Nanobody substitutions against a carrier domain-containing protein

The target is a carrier domain-containing protein from Actinomycetes, or possibly one domain of it.

Target sequence: MSDQPTTAPVTAESIEQALLSFLEERTKTAVPPTQDLFASGLVSSMFAMELVVHLEQHYEVAIVGADLKLDNFRTVRQMTELVLRLRDASAAVGGA

Starting nanobody, numbered sequentially rather than by an antibody scheme: QVQLQESGGGSVQPGGSLTLSCAASGYTSNPIVSGWFRQAPGKENEGVAAIEGDGGGTTYADSVKGRFTISRDNAKDTVYLRMNSLKPEDTAIYYCASLELDPETGIWYRYWGQGTQVTVSS

The two are predicted to dock like this:
Amino acid sequence: MSDQPTTAPVTAESIEQALLSFLEERTKTAVPPTQDLFASGLVSSMFAMELVVHLEQHYEVAIVGADLKLDNFRTVRQMTELVLRLRDASAAVGGA
Amino acid sequence: QVQLQESGGGSVQPGGSLTLSCAASGYTSNPIVSGWFRQAPGKENEGVAAIEGDGGGTTYADSVKGRFTISRDNAKDTVYLRMNSLKPEDTAIYYCASLELDPETGIWYRYWGQGTQVTVSS
């Protein structure tokens, strides 16, 4: 286990930390990465819309079709996995 | 096929007012939320205001509270954003957006308008 600076390459861990910080800023609550954001009431309908846009803009991905599924946004960990998958797909398509 | 069509954008002086409209067609049910986002050059999209489909609850970004009002006419499938006391920092492309939920699959369907420019300059 290494002690790395916060500027490490984009990884699952760095995405997860960024999302946890984003949620903590908006909700004023530390959020476990596996906590259900909708059942807990931490994410409203407007915040859900903003969250999708945030992920798209911050990580330069498009979230469309079946990827825009409630389960992909239920926890920070699931959103992290979604972003990683979409970044891989976006890089393969050429980022247009 | 759902379509969102914005109108009402334009240029105004600081302190001016504009009302944006977003006419929708093609919904199979009520969207669970409709709202407005904006994007200024070099900035992320920012949620501005939203109105929930079921309860009429509204939410506003802190930067627009007290100045902007969102409303909805379900009979017309139209959402409005009344913008008062406009400031130069409100300059952006404003996008209408909505979210439908397919209860069978749990998939959200997100719809966007093409955007309308609002420019506030002295």

Every structure and every effect on binding described here comes from computation, not from experiment.

1. Weaker or stronger: the binder with T105->S? Prediction: Neither. In the binder's CDR3 loop, threonine and serine alike only graze target K69, so the lost methyl group seems to matter little. The template, meaning the best design so far and the basis for each step, remains the starting nanobody.

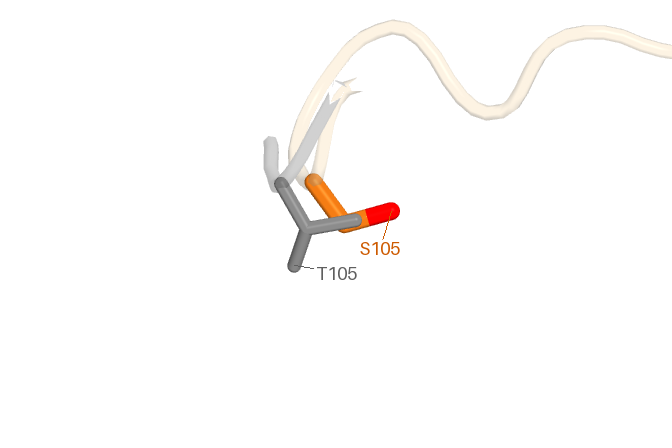
T105->S, with the old side chain in gray and the new in orange; target residues, blue in close-ups, are too distant to appear here. Dashes in these pictures mark polar contacts in a single prediction; the description keeps to bonds found in a majority of the models.

2. Does binding to the target get worse or better with I32->V? Prediction: Most likely neither. Either side chain at this CDR1 position just brushes target S45. Neighboring binder V33 picks up a contact with target M46, without evident benefit, and the template keeps I32.

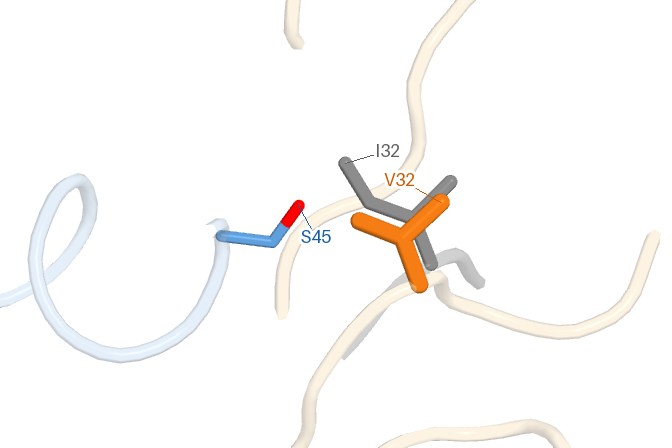
I32->V beside target S45.

3. Rate A97->L: helps, hurts, or neutral? Prediction: Helps. Alanine at this CDR3 position hardly reaches target M49, whereas leucine rests against it. Covering more of the nonpolar methionine plausibly outweighs the contact lost between binder T59 and target M46. L97 joins the template.

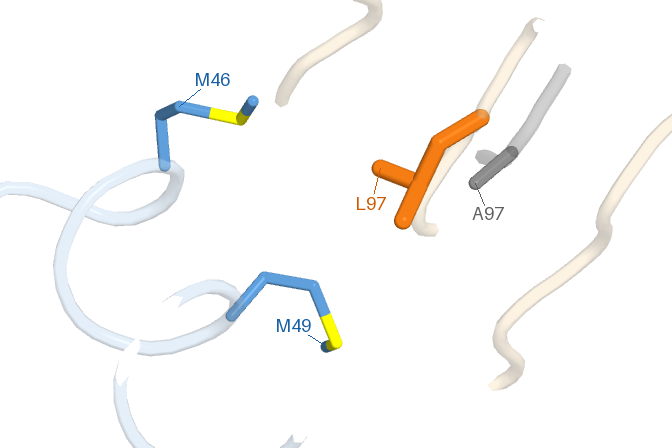
A97->L with target M46 and M49.

4. What happens to binding if we go with A50->I? Prediction: It gets much weaker. In CDR2, A50 lies against target M46, and with isoleucine the binder has no reliable placement on the target. The space beside the methionine may be too tight for a branched side chain. A50 stays.

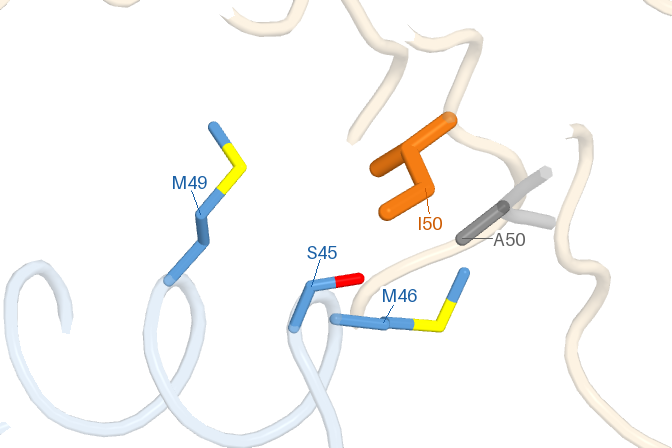
A50->I near target S45, M46 and M49.

5. Where does the R110->K variant stand relative to the template in binding the target? Prediction: Behind it. CDR3 residue R110 touches target M49 and forms a salt bridge with target E56. Lysine preserves the bridge but trades M49 for target V52 and L68, while binder T59 regains target M46. Positive charge alone apparently does not replace arginine, which is retained.

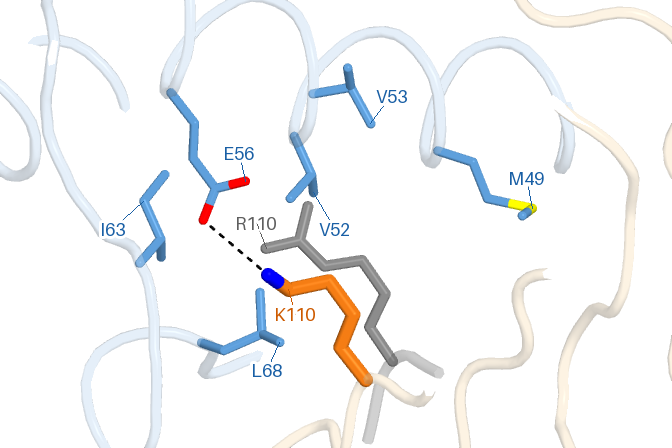
R110->K among target residues including M49, V52, E56 and L68.

6. Weaker or stronger: the binder with L97->K? Prediction: Much weaker. Leucine sits against target M49, but the lysine variant cannot be positioned with confidence. A likely reason is the cost of stripping water from a charged group to bring it against a nonpolar surface. The template keeps L97.

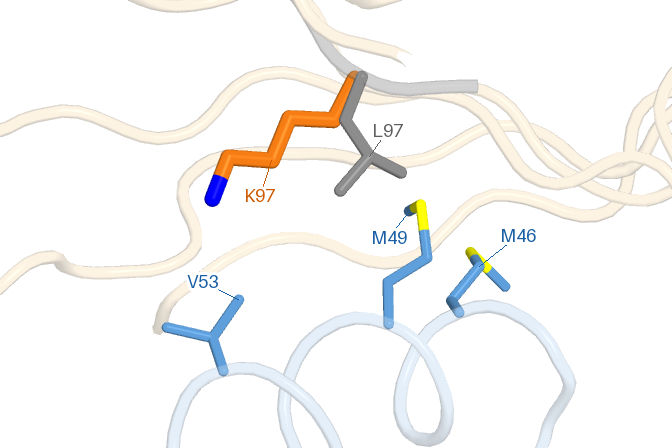
L97->K with target M46, M49 and V53.

7. Does binding get worse or better with R110->W? Prediction: Most likely neither. The salt bridge to target E56 disappears and the binder shifts. W110 contacts target A48, M49, V52, L68 and F73, and takes over a backbone hydrogen bond to L68 from binder W108, which leaves that residue and bonds to the backbone of target L70. Binder I107 loses target A66, while binder T59 and L99 gain target M46 and L70, respectively. Broader nonpolar contact seems to balance the losses, and the template keeps R110.

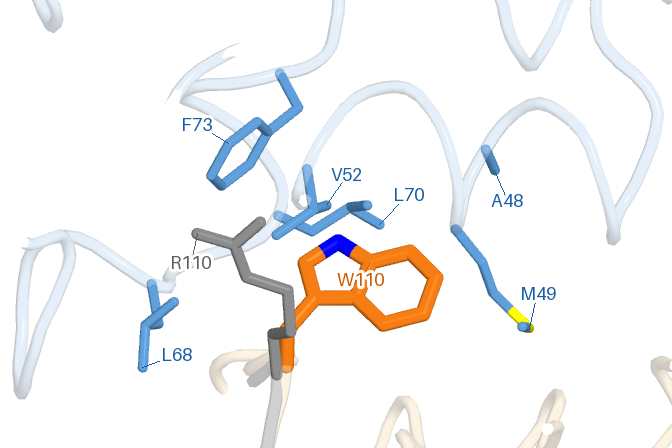
R110->W, with the old binder overlaid on the new pose, near target A48, M49, V52, L68, L70 and F73.

8. Rate L99->F: helps, hurts, or neutral? Prediction: Hurts. L99 in CDR3 leans on target M49, and with phenylalanine the arrangement of the complex becomes uncertain. Both side chains are hydrophobic, so the larger, rigid ring may simply have an unsuitable shape. L99 stays.

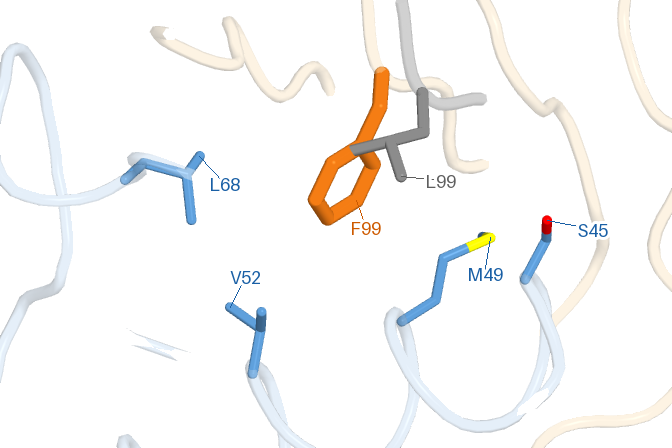
L99->F near target S45, M49, V52 and L68.

9. What happens to binding if we go with W108->F? Prediction: It gets much weaker. This CDR3 tryptophan nestles among target F38, A48, L68, L70 and F73, and its backbone hydrogen-bonds to that of L68. No dependable binding mode emerges with phenylalanine, whose smaller ring probably underfills this hydrophobic pocket. The template keeps W108.

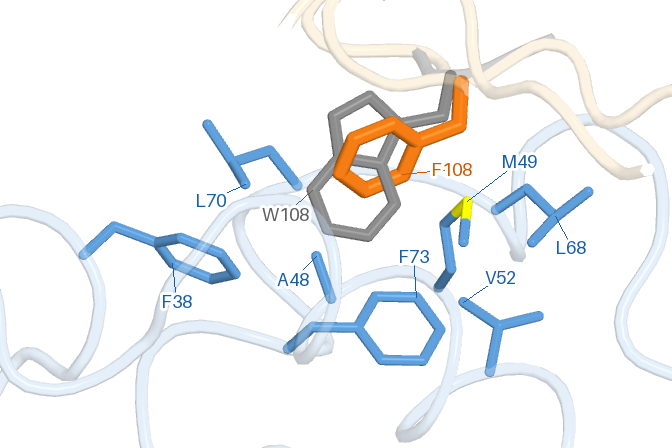
W108->F among target residues including F38, A48, L68, L70 and F73.

10. Where does the L99->K variant stand relative to the template? Prediction: Far behind it. The leucine contact with target M49 gives way to a complex too uncertain to interpret. Lysine fares worse here than phenylalanine, suggesting that charge beside the methionine is tolerated even less than extra bulk. L99 is retained.

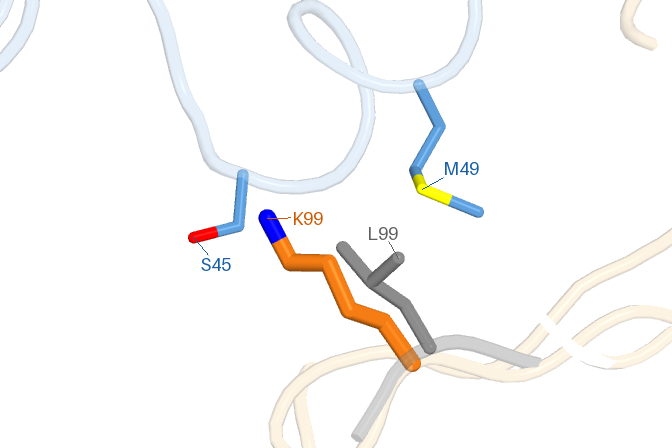
L99->K beside target S45 and M49.

11. Weaker or stronger: the binder with I32->L/L99->F? Prediction: Much weaker. In the template, I32 skims target S45 and L99 meets target M49, but the double variant finds no convincing fit. The drop exceeds that for L99->F alone in step 8, which suggests that I32->L adds harm. Neither substitution is carried forward.

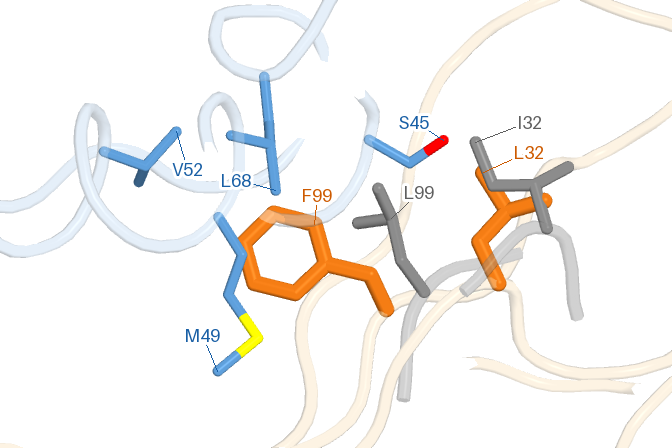
I32->L/L99->F with target S45, M49, V52 and L68.

12. Does binding get worse or better with A50->L? Prediction: Much worse, most likely. As with isoleucine, replacing the alanine that touches target M46 leaves the binder's position unresolved. Two differently branched side chains give the same result, pointing to size as the probable problem. A50 stays.

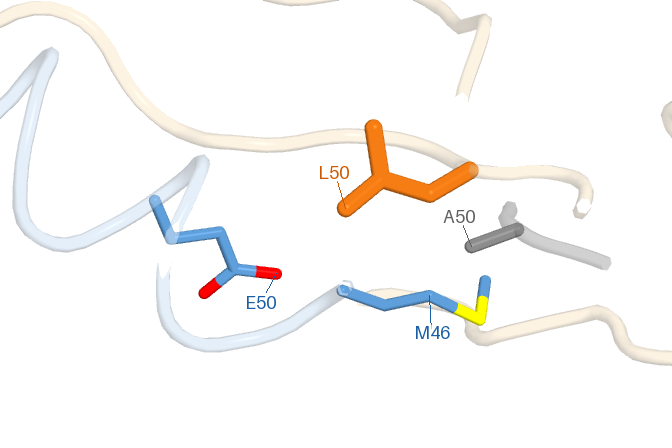
A50->L near target M46 and E50.

13. Rate W108->L: helps, hurts, or neutral? Prediction: Hurts. Tryptophan spans the pocket around target F38, L70 and F73, whereas leucine yields no trustworthy model of the complex. Lost pocket coverage could account for both smaller replacements, though the contacts do not explain why leucine costs less than phenylalanine. The template is unchanged.

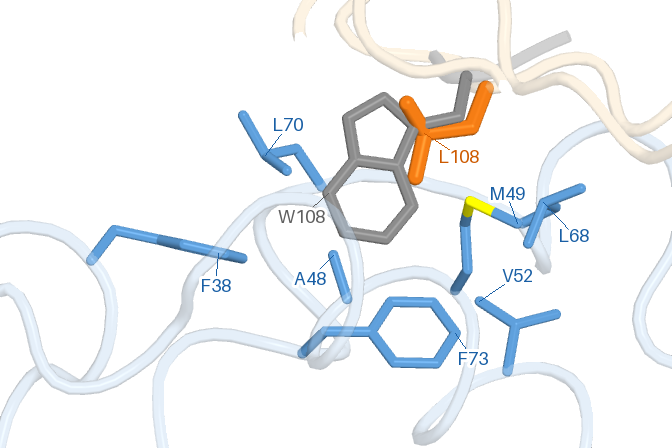
W108->L among target residues including F38, L68, L70 and F73.

14. What happens to binding if we go with G106->Q/W108->F? Prediction: It gets weaker. F108 keeps target L68 and L70, including the backbone bond to L68, but loses target F38, A48 and F73. Also in CDR3, Q106 preserves glycine's backbone hydrogen bond to target L70 and adds packing against it. Binder T59 and I107 gain target M46 and L68, respectively. The setback is smaller than with W108->F alone, so glutamine may partly compensate, but neither substitution is kept.

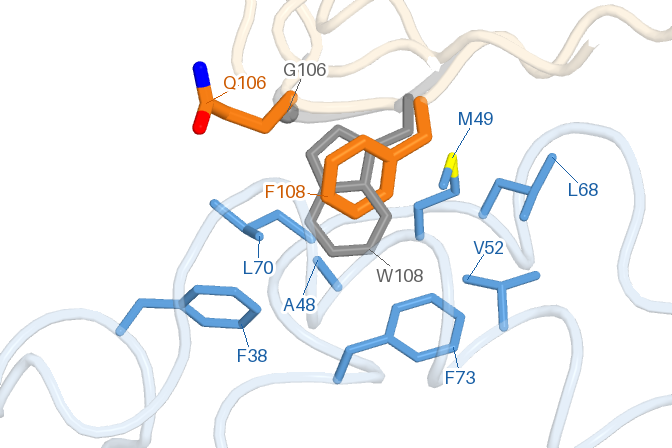
G106->Q/W108->F with target residues including F38, A48, L68, L70 and F73.

15. Where does the I107->T variant stand relative to the template? Prediction: Far behind it. I107 in CDR3 lies against target A66 and K69, and the threonine variant has no well-defined placement. A smaller, more polar side chain may give less support to this stretch of the loop, where the residues on both sides bond to the target's backbone. I107 stays.

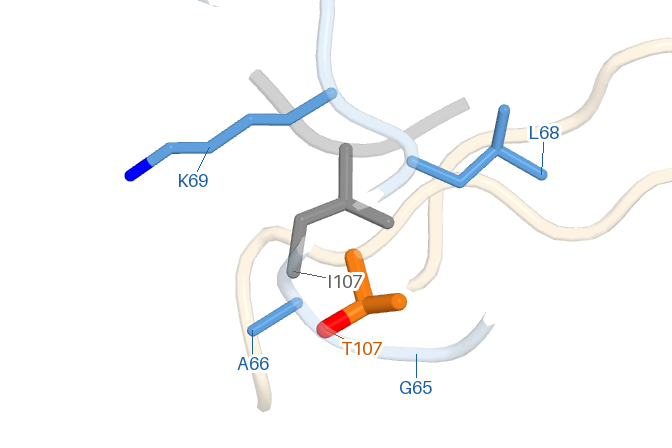
I107->T beside target G65, A66, L68 and K69.

16. Weaker or stronger: the binder with I32->L alone? Prediction: Much weaker. Isoleucine makes only glancing contact with target S45, yet with leucine the binder cannot be reliably placed. The contacts do not explain this. Isoleucine and the tolerated valine both branch at the beta carbon, unlike leucine, so the shape of CDR1 may be involved. The template keeps I32.

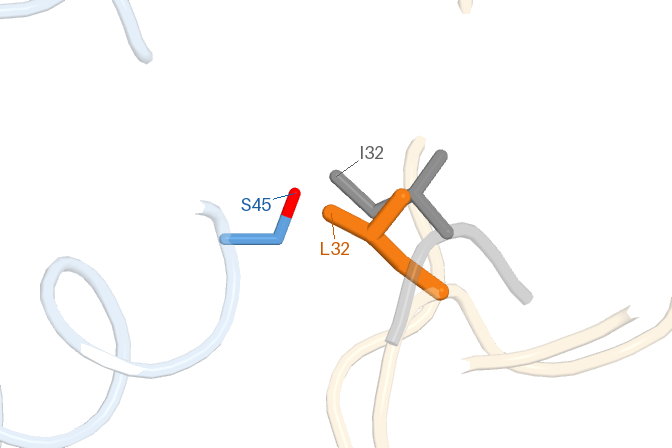
I32->L next to target S45.

17. Does binding get worse or better with E52->Q? Prediction: Worse, most likely. This CDR2 glutamate lightly touches target S45 and M46, while glutamine makes no lasting contact. The two are similar in size, so the negative charge may matter, although such faint contacts cannot establish why. E52 is retained.

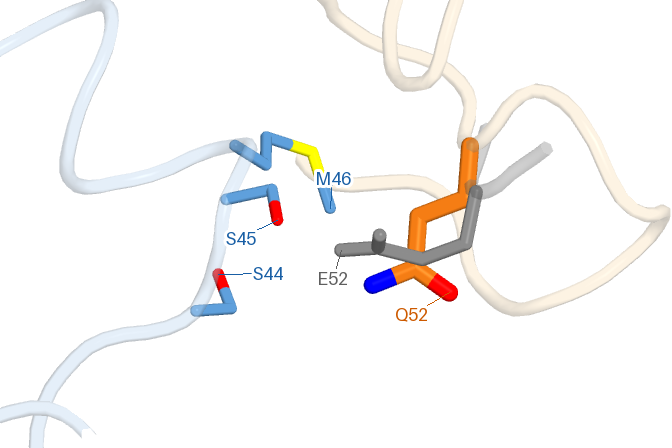
E52->Q near target S44, S45 and M46.

18. Rate V33->A: helps, hurts, or neutral? Prediction: Helps. In CDR1, valine contacts target S45, whereas alanine contacts target M46. Binder L97 now also reaches M46, and binder L99 reaches S45. Trimming the side chain appears to let its neighbors settle closer to the target helix. A33 joins L97 in the template.

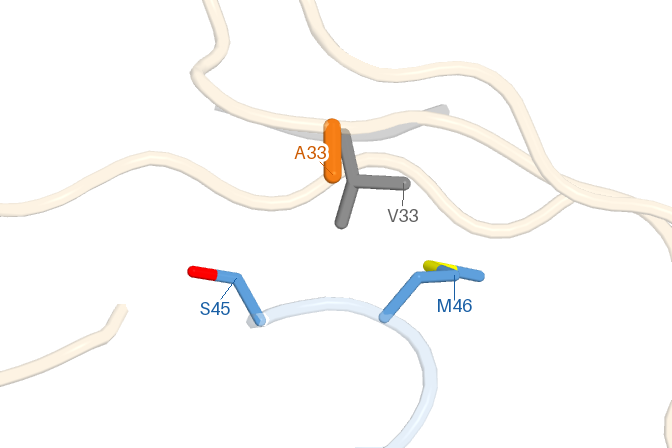
V33->A with target S45 and M46.

19. What happens to binding if we go with S34->W/G56->R? Prediction: It improves. Position 34 in CDR1 only grazes target M46 before and after, and position 56 in CDR2 has no persistent target contact either way. The new contacts come from binder E52, which now presses against target S44 and M46 and hydrogen-bonds to the M46 backbone. The benefit therefore looks indirect, and it cannot be assigned to either substitution alone. Both enter the template.

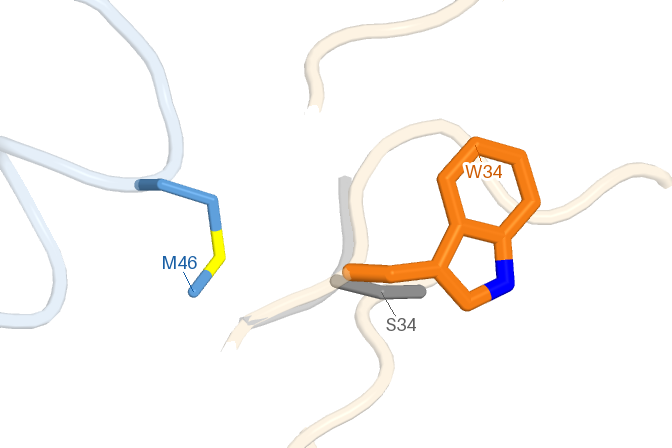
S34->W beside target M46.

The best design overall carries V33->A/S34->W/G56->R/A97->L. It is predicted to bind far better than the starting nanobody, and its interface is modelled with confidence.

Final sequence: QVQLQESGGGSVQPGGSLTLSCAASGYTSNPIAWGWFRQAPGKENEGVAAIEGDGRGTTYADSVKGRFTISRDNAKDTVYLRMNSLKPEDTAIYYCLSLELDPETGIWYRYWGQGTQVTVSS

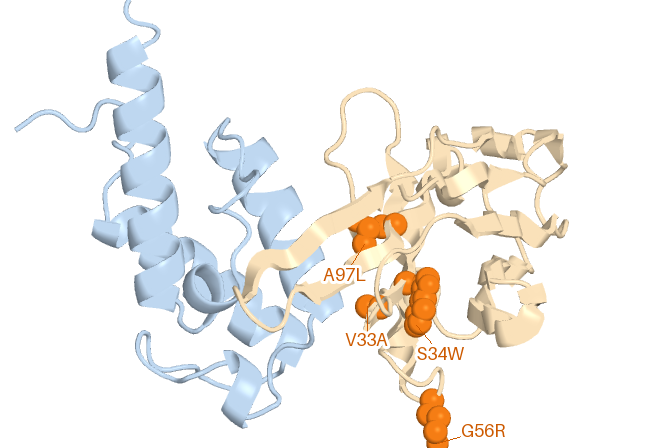
The whole final complex, with the target in pale blue, the binder in pale orange and the side chains that differ from the start as orange spheres.

The predictions favor a binder that surrounds the target's helical methionines, M46 and M49, with nonpolar side chains of well-matched size. That means leucine at binder positions 97 and 99, but a small alanine at 33 and 50. Nearby, glutamate is preferred to glutamine at binder position 52, where in the final model it hydrogen-bonds to target S44 and the M46 backbone. Binder W34 and R56 are supported only as a pair.

In CDR3, the predictions favor tryptophan at 108 to fill the pocket lined by target F38, A48, L68, L70 and F73. Binder I107 rests on the adjoining target loop, between the backbone hydrogen bonds made by binder G106 and W108. At binder position 110, arginine combines packing with a salt bridge to target E56, though tryptophan does about as well in a shifted arrangement. Binder framework residues F37, E44, N45 and W112 complete the modelled interface along the target helix around V53 and Q57, but no step tests them.

The predictions argue against lysine at binder positions 97, 99 or 110, larger branched residues at 50, phenylalanine at 99, smaller residues at 108 and threonine at 107. They also disfavor leucine at 32, where even a conservative substitution at the edge of the interface carries a large computed cost.